The target is a HicB family protein. Its binding site combines an exposed β-strand, a neighboring helix rich in acidic residues, and nearby loops carrying both kinds of charge.

Target sequence: MNTMTHKGYTARIEFDERDNIFVGRVLGLRVMISFHGETVAELHEAFAGAIEDFLSDCKEQGVKPEKPASGKLMLRVPPEVHGAALVAAQASGKSLNQWATEVIQRASRAY

The starting design is a 72-residue minibinder: SRSRYRRPRYLARPVGELVRVRVVVPAGEDPDEEPEVSMYLVPRAEYPEGISDEELLRRVVEAVREEWRRER

Predicted starting complex, target first:
């Protein structure tokens, strides 16, 4: 897993062959934040700078910064939906959490 | 060397019919040097309707980054 955390924000790190460099992209926000680095130390510094840029931009725009996603999700669903999900997860050989994660990921690609 | 190699950071946000991209080139080692900030406004109309905001922002940032790459 290639992630990095700063002030509760999480970024995914990927290698960009075209520029021979690592690219970080912040997850779980409605804006796009990206940064780059050749080393772990450079990536951490760039990530911190990118978050400061974001917080400063939010202040300038008069908007409240989005909270970083924690990875914890609480849902209230109808009992029949809950029961169907339990059955589907079991039939697939997966925990409810694993099954739900996959369903959410697929739906989040926004078709 | 690497301490003098300043890579831009990108922040893209949808603003109505535009995408606003803030590009920050970090300051170097000079204590009097300040980060260089550039702003781009890209019309959403340049991109297909029906793509998600996430995909729109990704494409816009890549286009801006490609422009920086060509100028190196």
């Amino acid at each position: 897993m290639n992630t990095m955390t700063h002030k509760g924000y999480t970024a995914r790190i990927e290698f960009d062959e075209r520029d021979n460099i690592f690219v970080g992209r912040v997850l779980g926000l409605r804006v796009m934040i990206s940064f780059h680095g050749e080393t772990v130390a450079e990536l951490h510094e760039a990530f911190a700078g990118a978050i400061e840029d974001f917080l400063s931009d939010c202040k300038e725009q008069g908007v409240k910064p989005e909270k970083p996603a924690s990875g914890k999700l609480m849902l209230r669903v109808p009992p029949e939906v809950h029961g169907a999900a339990l059955v589907a997860a079991q039939a697939s050989g997966k925990s409810l959490n694993q099954w739900a994660t996959e369903v959410i990921q697929r739906a989040s690609r926004a078709y | 060397s690497r301490s003098r190699y300043r890579r831009p950071r990108y922040l893209a946000r949808p603003v109505g019919e535009l995408v606003r991209v803030r590009v920050v080139v970090p300051a170097g080692e000079d204590p009097d040097e300040e980060p260089e900030v550039s702003m781009y406004l890209v019309p959403r109309a340049e991109y297909p309707e029906g793509i998600s905001d996430e995909e729109l922002l990704r494409r816009v940032v890549e286009a801006v980054r490609e422009e920086w790459r060509r100028e190196r």

All structures and outcomes here come from computational prediction, and none has been measured.

In the starting model, the binder's first strand runs along the target's strand, making backbone hydrogen bonds to M32, S34 and H36. Arginines on the binder's first two strands reach the acidic helix, while the binder's own helix covers target M32 and H36. Every change below is to the binder.

Round 1 makes Y10Q and V61G, and the design ranks about level with the start, which stays in place. Q10 loses the tyrosine's packing against target H36 but keeps the backbone bond to S34. On the helix, G61 only grazes target M32, and binder L57 also loses that contact while A12 picks it up. Preserved strand pairing may be why the pair is tolerated.

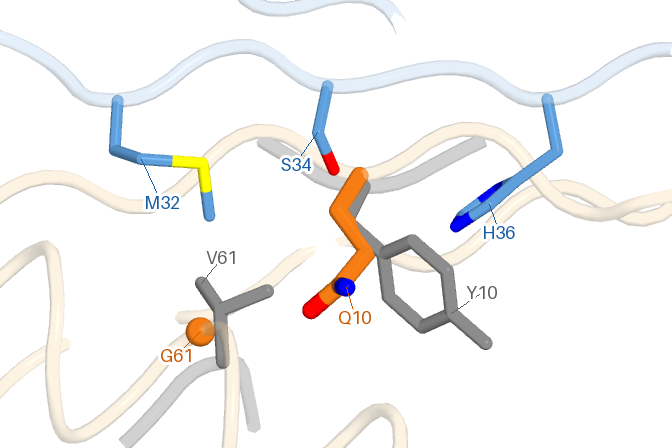
Y10Q and V61G near target M32, S34 and H36, with old side chains gray, new ones orange and target residues blue. Only one of the repeated predictions is pictured each time, with dashes for its possible hydrogen bonds; the text goes by what most predictions agree on, which may be fewer bonds.

Round 2 combines R7P, L11V and R20S, for a large predicted loss. Originally, loop residue R7 pairs with target E38, first-strand L11 nestles against target V31, I33 and F54, and second-strand R20 pairs with target D57. The variant cannot be placed reliably. Removing salt bridges while shortening a hydrophobic anchor could explain that, but the effects can't be separated.

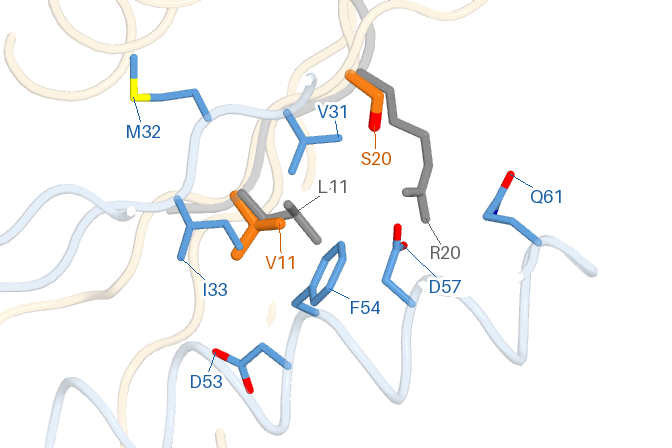
L11V and R20S, overlaid on the earlier pose, near target V31, I33, F54 and D57.

With R9N and Y10P, round 3 ranks far lower, and the binding arrangement becomes uncertain. Binder R9 normally lies across target F35, A46, G49 and A50 and ends in a salt bridge to D53, a job for which asparagine lacks both length and charge. Proline has no backbone NH, so it probably also disrupts the pairing with target S34.

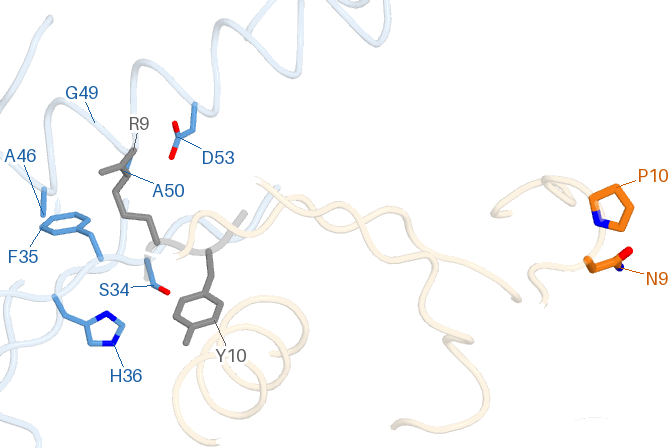
R9N and Y10P on the earlier pose, beside target S34, F35, H36 and D53.

Round 4 tries Y10W and R13L and gives a large predicted loss, with no dependable placement. On the first strand, R13 had rested on target V31 and paired with D57. Leucine can offer the nonpolar contact but not the charge, and the bulkier tryptophan may fit poorly by target H36.

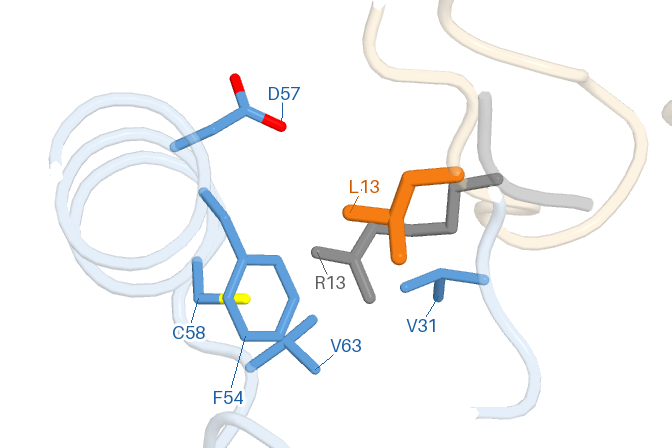
R13L with target V31, F54 and D57.

R9V, R65N and R69W come together in round 5, which ranks far lower. V9 retains only the contact with target A50 and loses the bridge to D53. On the binder helix, R65 had paired with target D16 and D19, and R69 with D19, but neither replacement holds a contact. Binder Y10 also slips off target H36. Any relief from repulsion near target R18 seems too small to compensate.

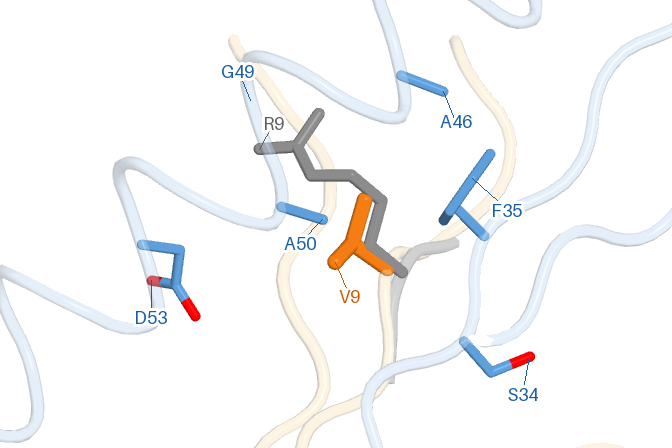
R9V beside target F35, A46, A50 and D53.

Round 6 brings R22A and P31D, and the predicted loss is large. Alanine cannot make the second-strand arginine's salt bridges to target D57 and E60. Binder P31 had no lasting target contact, though replacing it could loosen its loop. Without a trustworthy pose, either change could be responsible.

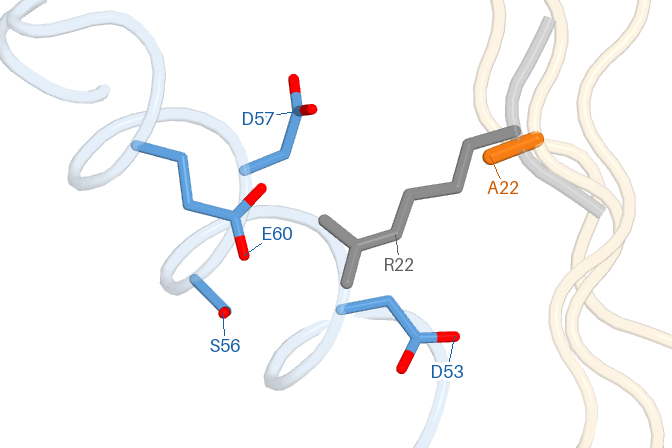
R22A on the earlier pose, with target D53, S56, D57 and E60.

In round 7, R2N and Y10N rank far lower and leave the complex poorly defined. Binder R2 had no regular contact, while Y10 paired with target S34 and leaned on H36. Glutamine was tolerated here in round 1, so losing the ring is an incomplete explanation. Asparagine's weaker preference for strands may matter, as may the lost charge at position 2.

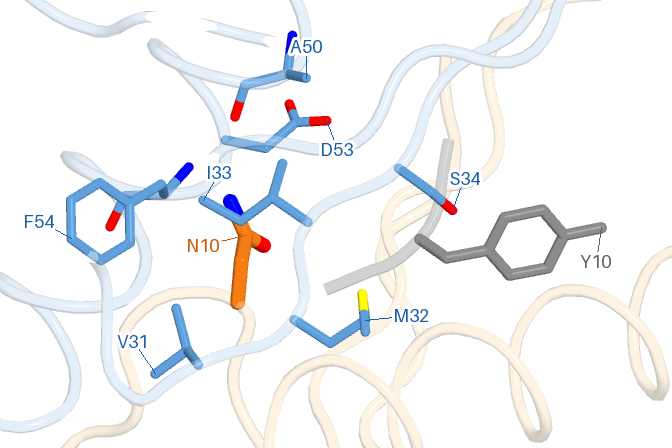
Y10N on the earlier pose, near target M32, I33 and S34.

Round 8 pairs S52D with L57V, and the result ranks lower. Binder loop position 52 stays clear of the target either way. Helix residue L57 touches both target V31 and M32, whereas valine reaches only M32, suggesting that the longer side chain covers this nonpolar patch better.

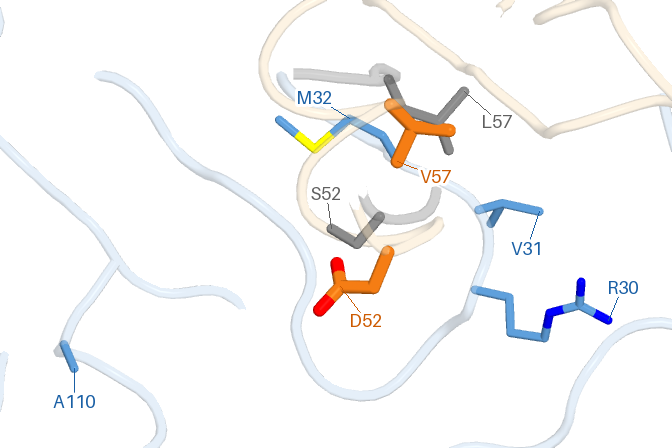
L57V and S52D, with target R30, V31 and M32.

Round 9 makes Y10N and R22H, a large predicted loss with no reliable pose. Histidine is shorter than arginine and mostly neutral, so it is unlikely to keep the bridges to target D57 and E60. Both designs containing N10 have now fared badly, though each carries another change.

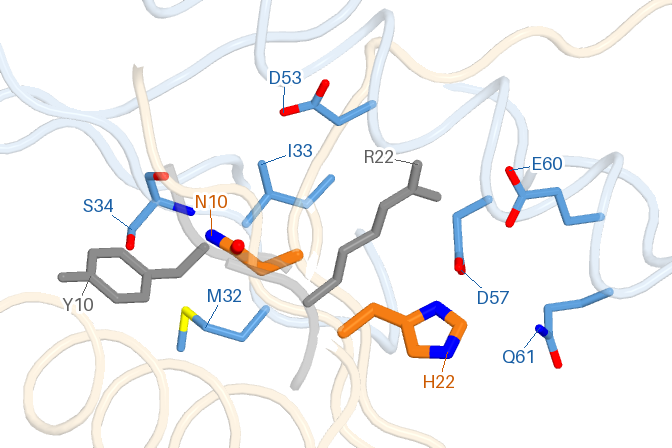
R22H and Y10N on the earlier pose, near target S34, D57 and E60.

L11R and R20N, in round 10, rank far lower, and the binder finds no convincing position. The first puts a charge where leucine met target V31, I33 and F54, and the second removes a partner for target D57. Even beside an acidic helix, this hydrophobic spot probably suits arginine poorly.

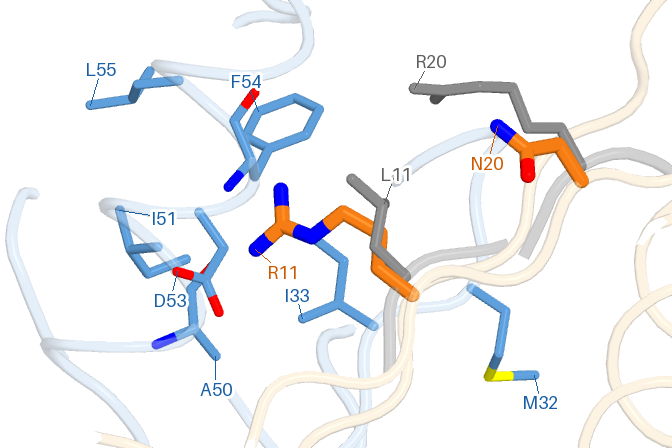
L11R and R20N on the earlier pose, with target I33, A50, D53 and F54.

Round 11 introduces A12V and R20Y, giving a large predicted loss and an uncertain complex. Binder A12 bonds to target M32 through its backbone, which valine could also do, though its branched side chain might crowd the interface. Tyrosine cannot replace the salt bridge to target D57.

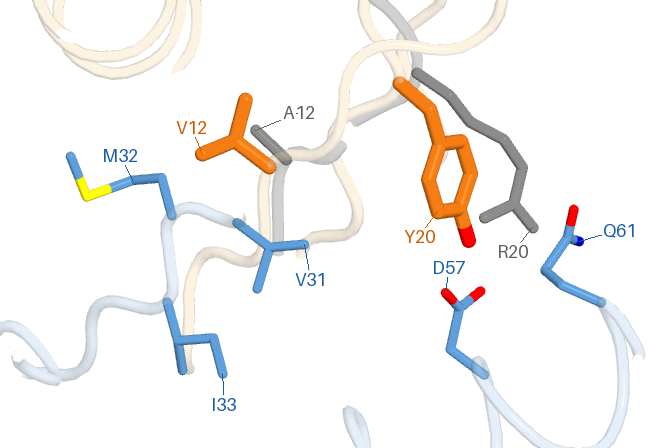
R20Y and A12V on the earlier pose, near target M32, D57 and Q61.

For round 12 the changes are R2K, R9K and E62S, and the design ranks far lower, without a settled pose. Lysine keeps the charge but may not reproduce the way R9 lies along the target helix to D53. Serine also gives up the binder helix's salt bridge to target R18, so lysine alone cannot be blamed.

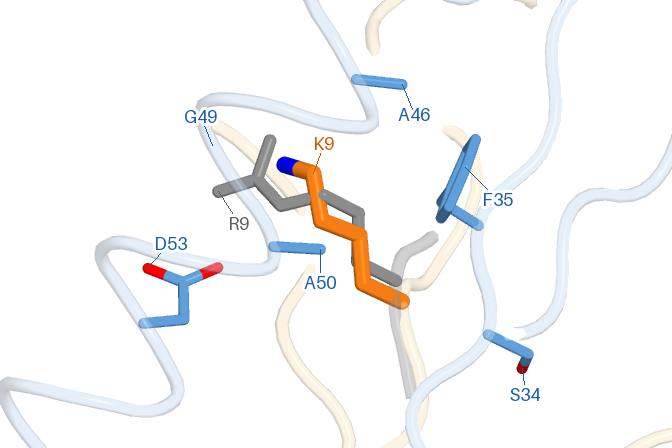
R9K beside target F35, A46, A50 and D53.

Round 13 applies R7S and R58E, for a predicted gain. S7 gives up arginine's contacts with target I21 and E38 but still touches H36. On the helix, R58 had only brushed target M32, while E58 packs against both M32 and R25 and forms a salt bridge with the latter. Binder Y10 adds packing on target S34. Matching the charge of target R25 is a plausible cause, though neither change is tested alone. Both carry forward into the best design so far.

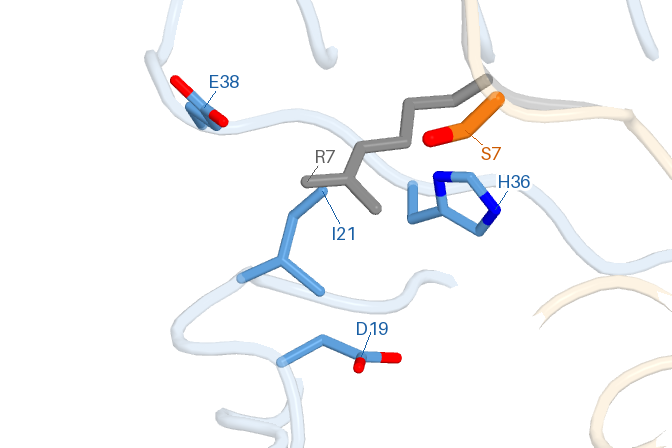
R7S with target D19, I21, H36 and E38.

On that background, round 14 adds P8R and V64G and ranks higher. P8 already made a backbone hydrogen bond to target H36; R8 pairs with it backbone to backbone and packs against it too. Replacing proline may let the start of the strand pair more regularly. Helix position 64 makes no steady contact before or after, and binder R22 loses its hold on target D57. Both changes are kept.

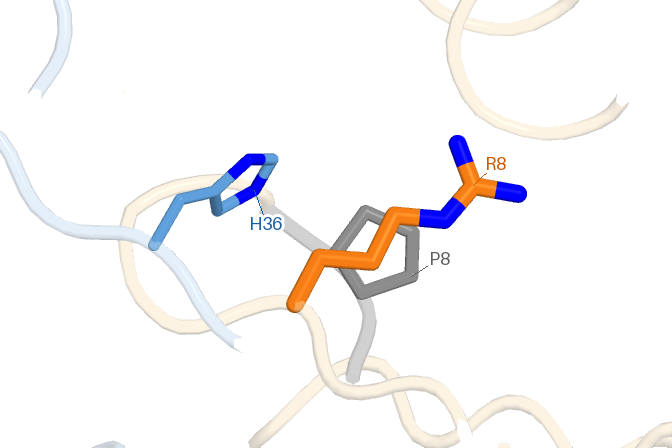
P8R next to target H36.

Round 15 tests R20G and E62Q, which rank lower than the best design so far. Glycine loses the bridge to target D57 and the packing on Q61, and glutamine loses the bridge to target R18. Binder R65 also parts from target D16. Weaker charge pairing on both sides of the site probably accounts for the drop, and the changes are discarded.

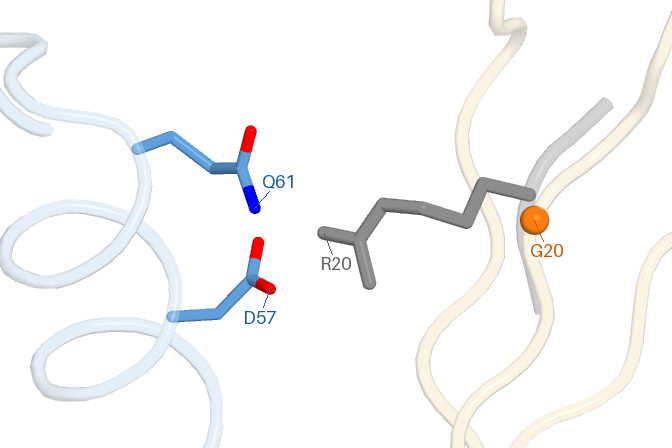
R20G with target D57 and Q61.

R22P and V24Y make up round 16, a large predicted loss with no credible placement. By now binder R22 only skims the target helix, so its lost contacts explain little. More likely, proline distorts the second strand, or tyrosine is too bulky where valine sat against target D53.

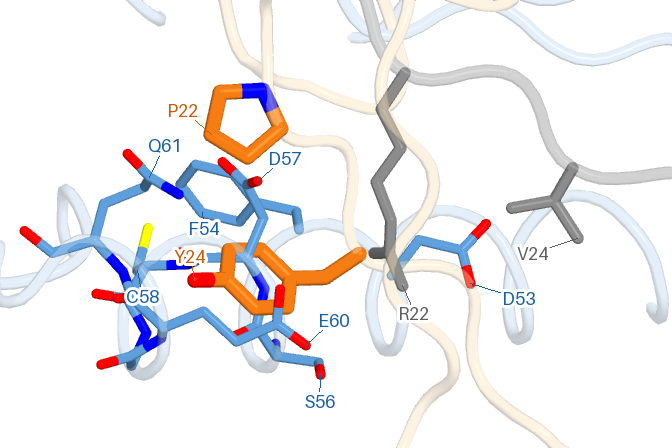
R22P and V24Y on the earlier pose, near target D53, S56, D57 and E60.

Round 17 makes S3R, V25Q and Y40F, and the design ranks higher, so all three are kept. These positions, in the binder's opening loop, second strand and third strand, have no persistent target contact before or after. Binder Y10 gains a hydrogen bond to target H36, but the contacts don't otherwise explain the predicted gain.

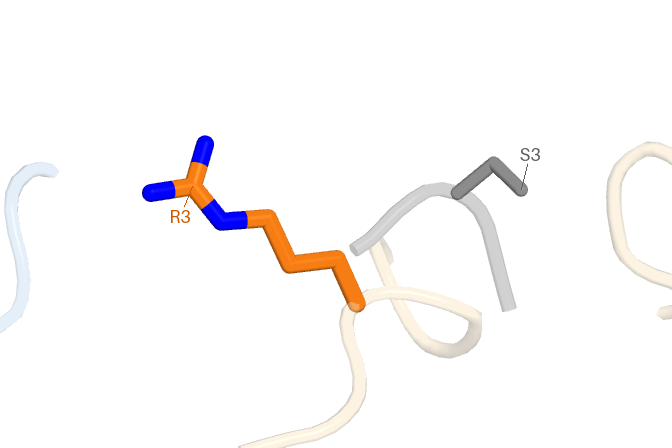
S3R, with the old binder overlaid on the new pose and no target residue close enough to draw.

The round 17 design is the best overall and ranks far higher than the start. It carries S3R, R7S, P8R, V25Q, Y40F, R58E and V64G.

Final sequence: SRRRYRSRRYLARPVGELVRVRVVQPAGEDPDEEPEVSMFLVPRAEYPEGISDEELLERVVEAGREEWRRER

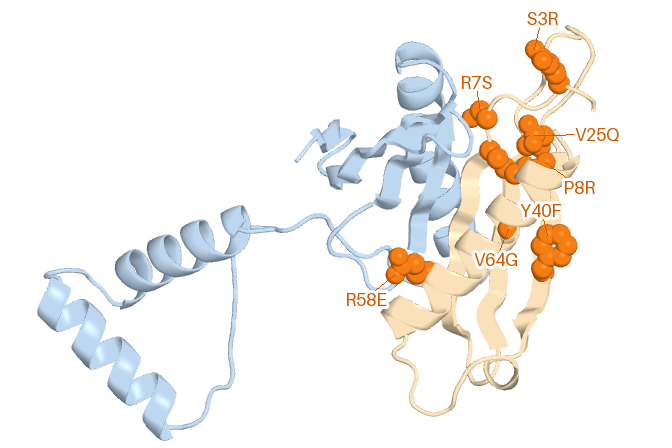
The final complex, with the target pale blue, the binder pale orange and side chains that differ from the start as orange spheres.

For this target, the predictions favor a binder strand whose positions 8, 10 and 12 pair with the backbone of target H36, S34 and M32. Between them, the favored side chains are arginine at 9, lying along the target helix to D53, and leucine at 11, against target V31 and F54. Arginines at 13, 20 and 22 meet target D57 and E60.

On the binder helix, the predictions favor leucine at 57 over target V31 and M32, glutamates at 58 and 62 opposite target R25 and R18, and arginines at 65 and 69 opposite target D16 and D19. The final model also uses binder R6, E54, W68 and R72, which no round varies.

The designs that rank lower put proline or asparagine into the contacting strands, shorten the leucines or replace one with a charge, or remove several salt bridges at once. Since every round changes multiple residues, these are inferred patterns, but they point toward keeping the strand pairing regular and matching the target's charge patch by patch.